Student: The target is a ubiquitin-like protease family profile domain-containing protein from Paspalum vaginatum, possibly just one domain of it: MHLIFLPMYYAQSWYLVVANFRTGRFEVICPISMDCNEIERDASTVIQNFKWMFKLAYPHSVRVNVFKMSTTTLIASSAKNLCDSGIFVMKFMKSHDGDKQRVTF

The starting binder is a nanobody, numbered sequentially along its chain: QVQLQESGGGLVQAGGSLRLSCAASGRTENIDDVGWFRQAPGKEREFVAAISWSSGSTNYADSVKGRFTISRDNAKNTVYLQMNSLKPEDTAVYYCAAPSEDYSGGDELYWGQGTQVTVSS

Backbone model:
Amino acid sequence: MHLIFLPMYYAQSWYLVVANFRTGRFEVICPISMDCNEIERDASTVIQNFKWMFKLAYPHSVRVNVFKMSTTTLIASSAKNLCDSGIFVMKFMKSHDGDKQRVTF
Amino acid sequence: QVQLQESGGGLVQAGGSLRLSCAASGRTENIDDVGWFRQAPGKEREFVAAISWSSGSTNYADSVKGRFTISRDNAKNTVYLQMNSLKPEDTAVYYCAAPSEDYSGGDELYWGQGTQVTVSS
């Protein structure tokens, strides 16, 4: 398993958190139209909850240590239409290749 | 490799306060995250609060936000849960848990034995 996608609804719009196990990082995909400081704060809670839920689901040794994974924020260029639509989140998930953090819509 | 011991539970009237402690011993160098969970009779174990040293983040279940505060004593390997404005619905056995790496580089989840909190009306 290389990627887990967590589409999130916040402030009447969608953003995306990706657990990238290949790179060992969480990626917060912030729409360019939104306040990324606010998105990062919301994502911090989401990521912490994910870490605990993941560890509770897989309590014995796995190859990746989710509690040691870092977090980075990426800006999505098509953010003007992301406020209300999961379609842009699904298009980003389709374009993500796991090794490149290139965001296209 | 890690032992966790809860303390501070007891019987308290609704509206009262208690402070729980989770003391860690053994190979505590690798502990960076501690969570509190609770389990009422006949119910599933539920998340209460968590703290991370490296990020400085705290997180709370909605049912306890504004009433409970998680903290750490830097001089000791102890995590606290300050529980204020207690309700009968908070009655449960409270457990602390910590993920820690074992010698093989794996990641183990360690649990305490639990401490009973009873809130009477």
């Amino acid at each position: 398993m290389h990627l887990i996608f967590l589409p999130m609804y916040y402030a009447q719009s969608w953003y995306l958190v990706v657990a990238n196990f290949r790179t060992g990082r969480f990626e917060v995909i912030c729409p360019i139209s939104m306040d990324c400081n606010e998105i990062e704060r919301d994502a911090s809670t989401v990521i912490q909850n994910f870490k605990w839920m993941f560890k509770l689901a897989y309590p014995h040794s796995v190859r990746v240590n989710v509690f040691k994974m870092s977090t980075t924020t990426l800006i999505a260029s098509s953010a003007k239409n992301l406020c209300d639509s999961g379609i842009f989140v699904m298009k980003f998930m389709k374009s993500h290749d796991g090794d490149k953090q290139r965001v296209t819509f | 490799q890690v032992q966790l011991q809860e303390s501070g539970g007891g019987l308290v009237q609704a509206g009262g306060s208690l402070r729980l402690s989770c003391a860690a011993s053994g190979r505590t160098e690798n502990i960076d995250d501690v969570g509190w969970f609770r389990q009422a009779p006949g119910k599933e174990r539920e998340f209460v609060a968590a703290i991370s040293w490296s990020s400085g983040s705290t997180n709370y279940a909605d049912s306890v936000k504004g009433r409970f505060t998680i903290s750490r004593d830097n001089a000791k390997n102890t995590v606290y849960l300050q529980m204020n404005s207690l309700k009968p619905e908070d009655t449960a056995v409270y457990y602390c848990a910590a993920p820690s790496e074992d010698y093989s580089g794996g990641d183990e989840l360690y649990w305490g034995q639990g401490t009973q909190v009873t809130v009477s009306s």

Where do they meet?

Tutor: On a helical patch of the target that includes Thr45, Gln48, Asn49, Trp52, Lys55, Leu56, Phe67 and Lys68, bordered by loop residues Pro59, His60, Ser61 and Asn65. The binder's Phe37, Ala50 and Pro99 lie against Trp52, its Trp111 rests on Leu56, and its Asn59 hydrogen-bonds to Asn49. All structures and binding effects here are computed, and none of these binders has been made or assayed.

Student: What does D32Y, in the binder's CDR1, do?

Tutor: It outperforms the starting design in silico and becomes the parent sequence. Asp32 has no lasting contact, whereas Tyr32 hydrogen-bonds to the target's Asn65 and packs against Asn65, Phe67 and Lys68. The binder's Asp33 also gains hydrogen bonds to Gln48 and Trp52. The ring probably covers surface that a short carboxylate cannot reach.

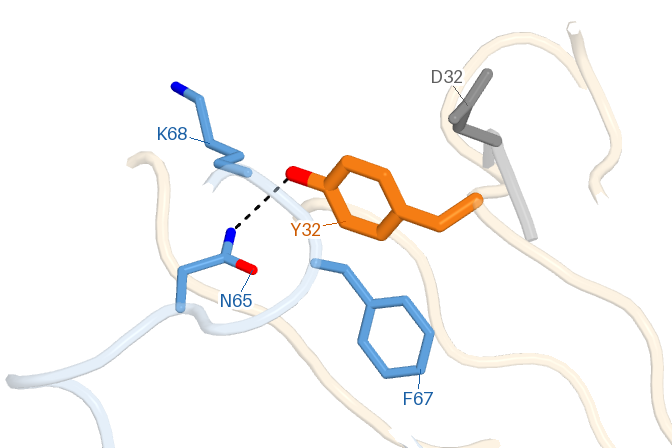
D32Y with target residues Asn65, Phe67 and Lys68; the old side chain is gray, the new one orange and the target's residues blue. Each close-up shows one of several predicted models, with close polar atoms joined by dashes; the text goes by what most predictions agree on, which may be fewer bonds.

Student: And G105R, in CDR3?

Tutor: That is predicted to weaken binding greatly, so Gly105 stays. The glycine's backbone hydrogen-bonds to the target's Asn65, while arginine finds no steady partner. The binder's Gly106 and Tyr32 lose Asn65 too. Glycine allows backbone angles that other residues resist, and this loop may depend on them.

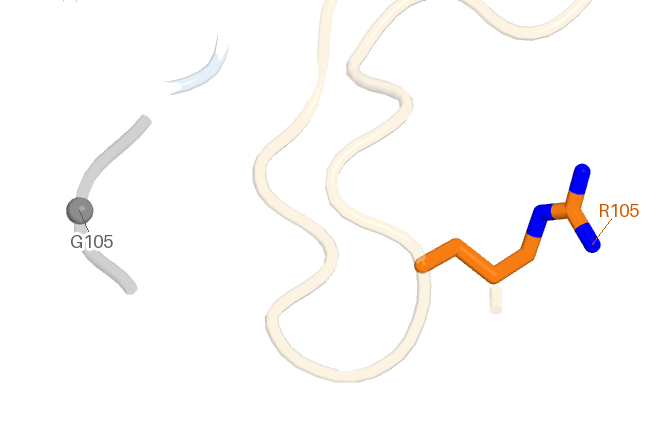
G105R, with the old binder overlaid on the new pose and no target residue near enough to draw.

Student: How does Y32W + P99G fare, in CDR1 and CDR3?

Tutor: It scores far below the parent sequence and is dropped. In the parent, Tyr32 meets the target's Asn65, Phe67 and Lys68, and Pro99 sits on Trp52 and Phe67. The variant has no reliable placement. Tryptophan adds bulk, while glycine removes packing surface and loosens the loop, but this round cannot separate their effects.

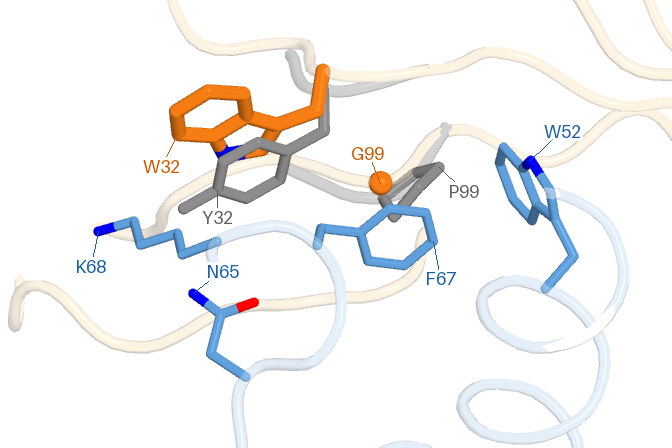
Y32W + P99G with target residues Trp52, Asn65, Phe67 and Lys68.

Student: What about E108S, in CDR3?

Tutor: Predicted binding hardly changes, and Glu108 is kept. The glutamate hydrogen-bonds to the target's His60, whereas the shorter serine only grazes Lys55, Pro59 and His60. The binder's Tyr32 also stops packing on Asn65. Neither contact seems to contribute much.

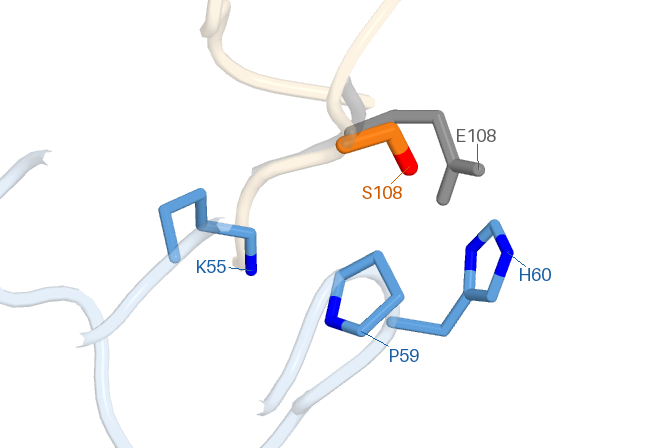
E108S with target residues Lys55, Pro59 and His60.

Student: What happens with S57F + P99V, in CDR2 and CDR3?

Tutor: The pair is predicted to strengthen binding, and both mutations enter the parent sequence. Ser57 only brushes the target's Gln48, but Phe57 lies across Ser44, Thr45 and Gln48. Val99 keeps proline's contacts with Trp52 and Phe67 and adds Lys55. Both plausibly bury more surface, since even polar residues offer carbon atoms to pack against, though neither can be credited alone.

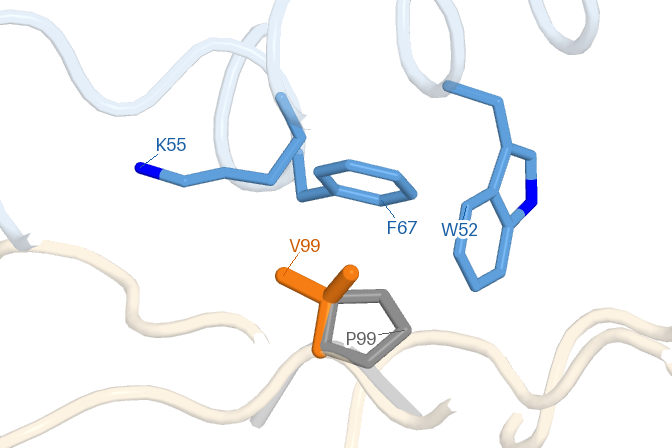
P99V with target residues Trp52, Lys55 and Phe67.

Student: Does S104D, in CDR3, make a difference?

Tutor: It scores about level with the parent sequence, which stands. Ser104 is at the fringe, just reaching the target's Ser61, and aspartate makes no consistent contact. The added charge probably faces water.

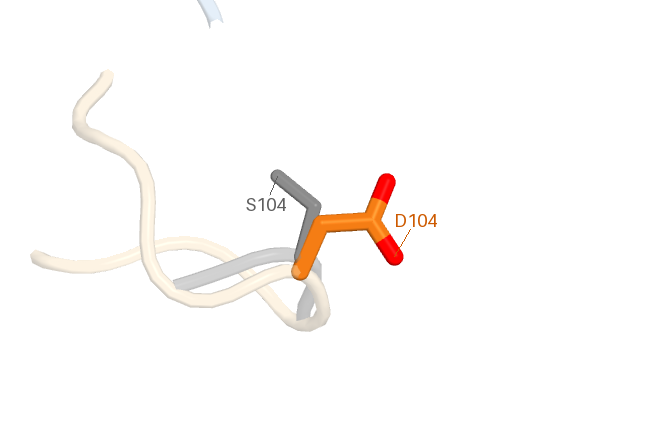
S104D, with the old binder overlaid on the new pose and no target residue near enough to draw.

Student: What about D33K, in CDR1?

Tutor: It is predicted to destabilize the complex severely and is discarded. Asp33 hydrogen-bonds to the target's Gln48 and Trp52 and packs against Trp52 and Phe67. With lysine, no trustworthy pose emerges. Its longer, positive side chain cannot accept hydrogen bonds as a carboxylate does, and it may not fit here.

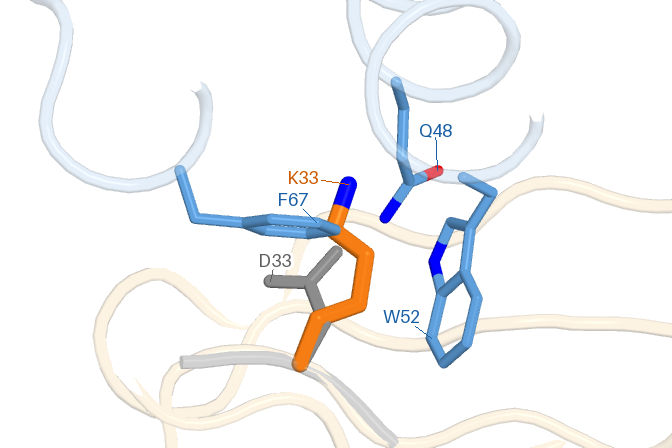
D33K overlaid on the earlier design's pose, with target residues Gln48, Trp52 and Phe67.

Student: How about I51M in CDR2 with two CDR3 mutations, making I51M + A97P + D107S?

Tutor: This variant outperforms the parent sequence in silico and replaces it. Met51, like isoleucine, scarcely reaches the target's Gln48, and Pro97, like alanine, rests on Trp52. Ser107 trades aspartate's salt bridge to Lys55 for a hydrogen bond and gives up packing on Lys55 and Asn65, while keeping the backbone bonds to Lys55 and Ser61. These contacts do not explain the gain. Proline might stiffen the base of the loop, but no mutation is isolated.

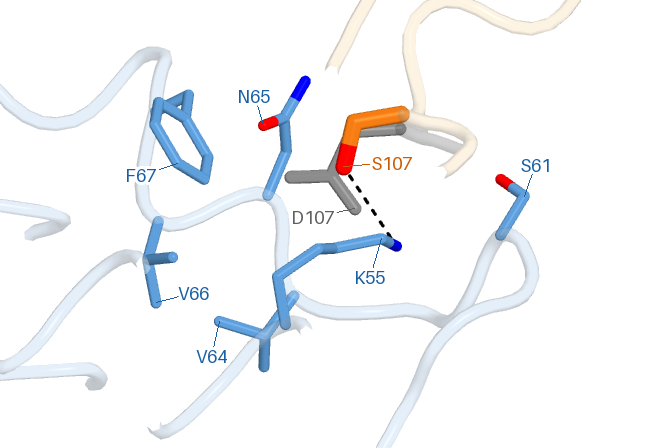
D107S with target residues including Lys55, Ser61, Asn65 and Phe67.

Student: What does D33G + S107D + L109D do, across CDR1 and CDR3?

Tutor: It underperforms badly in silico and is set aside. No dependable pose remains. Glycine removes the side chain that bonds to the target's Gln48 and Trp52. Asp109 puts a charge where leucine packs against Lys55, Leu56 and Pro59. Those seem likelier causes than Asp107, which earlier parent sequences accommodate beside Lys55.

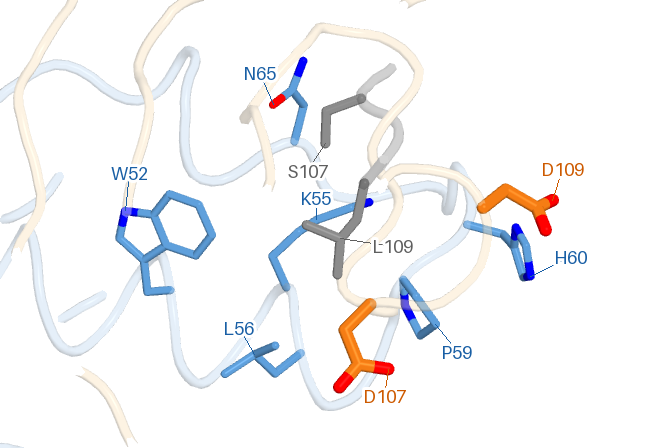
S107D + L109D overlaid on the earlier design's pose, with target residues including Lys55, Leu56, Pro59 and His60.

Student: And Y32W by itself?

Tutor: It is predicted to impair binding sharply, so Tyr32 remains. Tryptophan packs on the target's Asn65, Phe67 and Lys68 but lacks tyrosine's hydrogen bond to Asn65. Farther away, the binder's Asp102 and Ser107 lose their bonds to Ser61, and Glu108 stops packing on His60. The larger ring may push CDR3 out of position, and could also account for the result of Y32W + P99G.

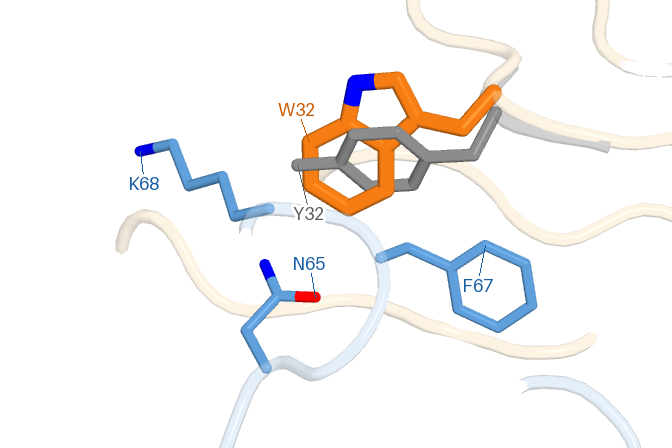
Y32W with target residues Asn65, Phe67 and Lys68.

Student: What comes of P97L + E108Y + L109F, all in CDR3?

Tutor: The trio scores far below the parent sequence and is not kept. In the parent, Pro97 touches the target's Trp52, Glu108 bonds to His60 and Ser61, and Leu109 nestles against Lys55, Leu56 and Pro59. The variant cannot be placed with confidence. Every replacement is bulkier, so crowding is plausible, though its source is unclear.

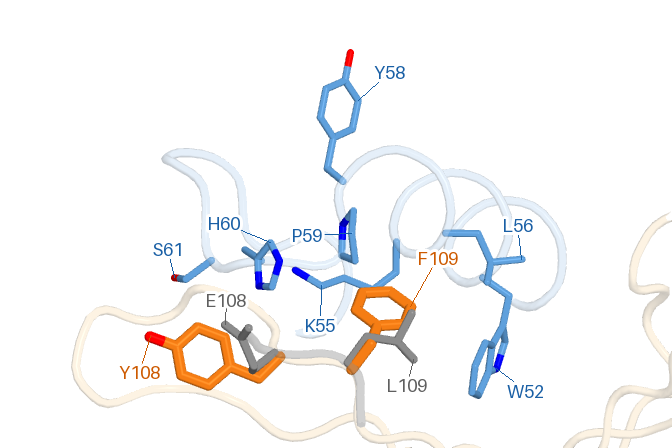
E108Y + L109F overlaid on the earlier design's pose, with target residues including Lys55, Leu56, Pro59 and His60.

Student: How does F57V + L109N compare, in CDR2 and CDR3?

Tutor: Binding is predicted to weaken greatly, and the parent sequence holds. Val57 packs only on the target's Ser44, though its backbone bonds to Gln48. Asn109 retains Lys55 but loses Leu56 and Pro59, including the backbone bond to Pro59. The binder's Asn59 gains a bond to Thr45, while CDR3 loses bonds to His60 and Ser61. Reduced nonpolar coverage at either position could be responsible.

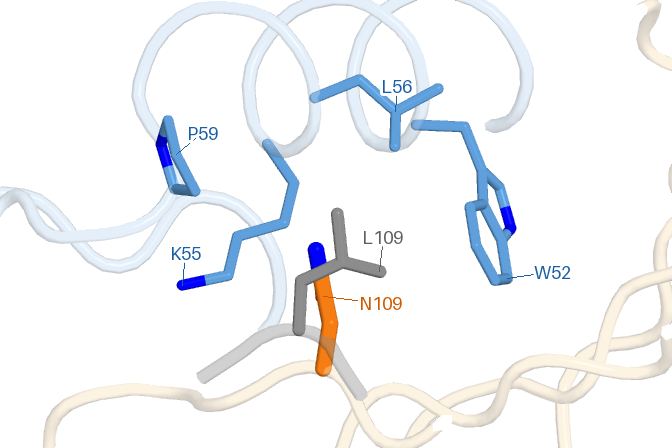
L109N with target residues Trp52, Lys55, Leu56 and Pro59.

Student: What about E108T?

Tutor: It ties, roughly, with the parent sequence in silico and is not adopted. Threonine gives up glutamate's bonds to the target's His60 and Ser61, and the binder's Leu109 stops packing on Lys55. Meanwhile Ser104 gains a bond to Ser61 and Ser107 one to Asn65, perhaps compensating. As with E108S, the glutamate looks dispensable.

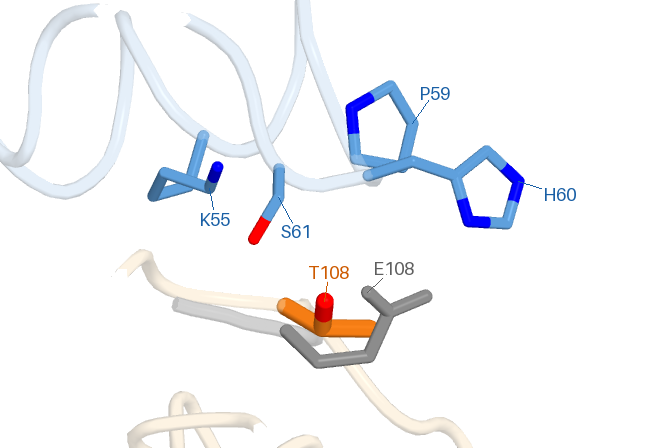
E108T with target residues Lys55, Pro59, His60 and Ser61.

Student: And Y32F + A50V, in CDR1 and CDR2?

Tutor: Predicted binding stays much the same, so neither is carried forward. Phe32 keeps the target's Phe67 and Lys68 but has no hydroxyl for Asn65. Val50 adds Gln48 to alanine's contact with Trp52. The binder's Phe57 also gains a backbone bond to Gln48, and Glu101 packs on Lys68. Ring size may matter more than the hydroxyl at position 32, unless these gains mask a loss.

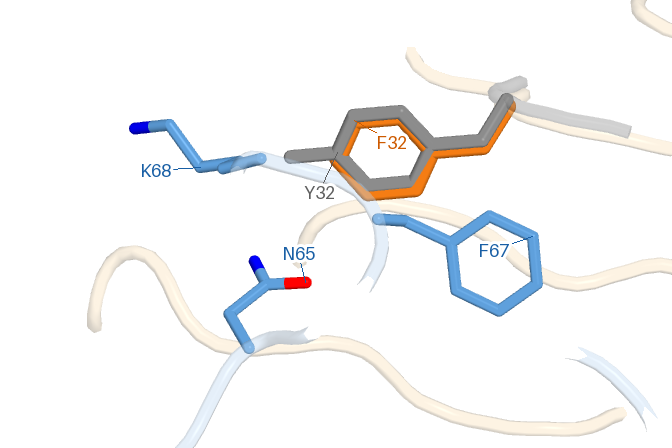
Y32F with target residues Asn65, Phe67 and Lys68.

Student: What does V34N do, in CDR1?

Tutor: It scores about even with the parent sequence, and Val34 stays. Both residues make only glancing contact with the target's Trp52, so this side chain probably has little role at the interface.

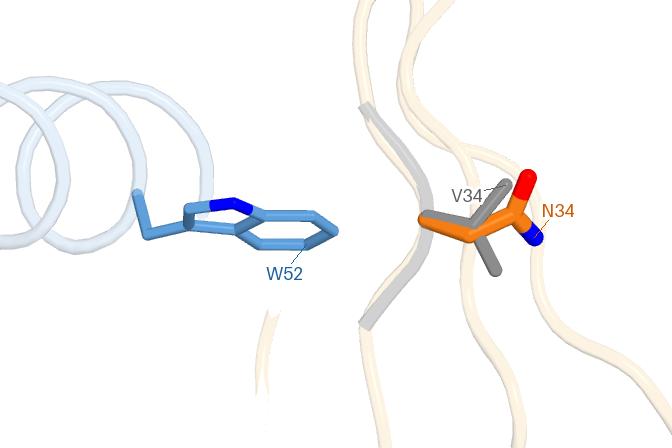
V34N with target residue Trp52.

Student: What about Y32Q + A50E + L109D, touching each CDR?

Tutor: The combination is predicted to destabilize the complex strongly and is dropped. It yields no credible pose. Gln32 lacks the ring that covers the target's Phe67 and Lys68, Glu50 brings a charge toward Trp52, and Asp109 brings another toward Leu56 and Pro59. Burying charges is costly, but any of these mutations could be the cause.

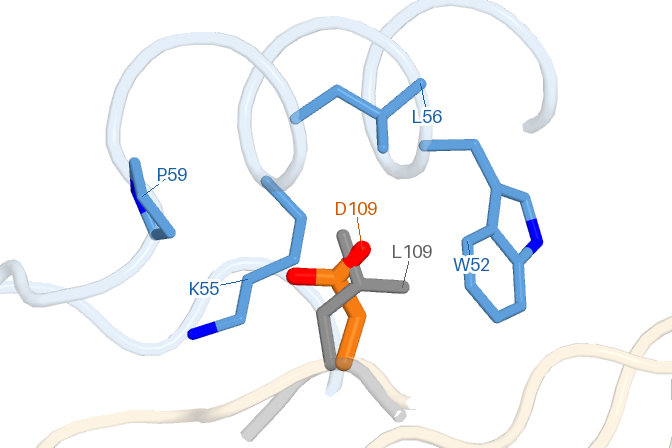
L109D with target residues Trp52, Lys55, Leu56 and Pro59.

Student: Which design comes out best overall?

Tutor: The one carrying D32Y + I51M + S57F + A97P + P99V + D107S. It scores far above the start, with a confidently modelled interface: QVQLQESGGGLVQAGGSLRLSCAASGRTENIYDVGWFRQAPGKEREFVAAMSWSSGFTNYADSVKGRFTISRDNAKNTVYLQMNSLKPEDTAVYYCPAVSEDYSGGSELYWGQGTQVTVSS

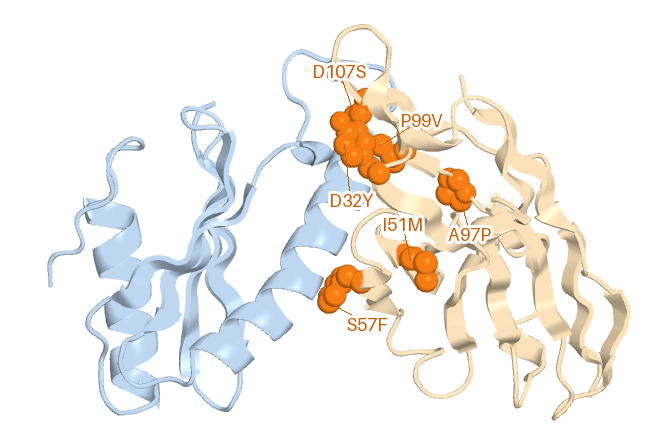
The whole final complex, with the target pale blue, the binder pale orange and side chains that differ from the start as orange spheres.

Student: So what does this target want from a binder?

Tutor: The predictions favor snug nonpolar coverage of the target's Trp52, Leu56 and Phe67, supplied by the binder's Phe37, Ala50, Pro97, Val99, Leu109 and Trp111. They also favor a tyrosine-sized ring at position 32 against Phe67 and Lys68, Asp33 bonding to Gln48 and Trp52, and Gly105 presenting its backbone to Asn65. Phe57 over Ser44, Thr45 and Gln48 looks useful, and Ser107 can serve beside Lys55 without a salt bridge. The evidence for positions 50, 57, 97, 99, 107 and 109 comes only from combined mutations.

Binder positions 34, 104 and 108 tolerate the small polar replacements tried. The predictions argue against tryptophan at 32, lysine at 33 and arginine at 105 and, less certainly, against replacing Leu109 or placing a charge at 50.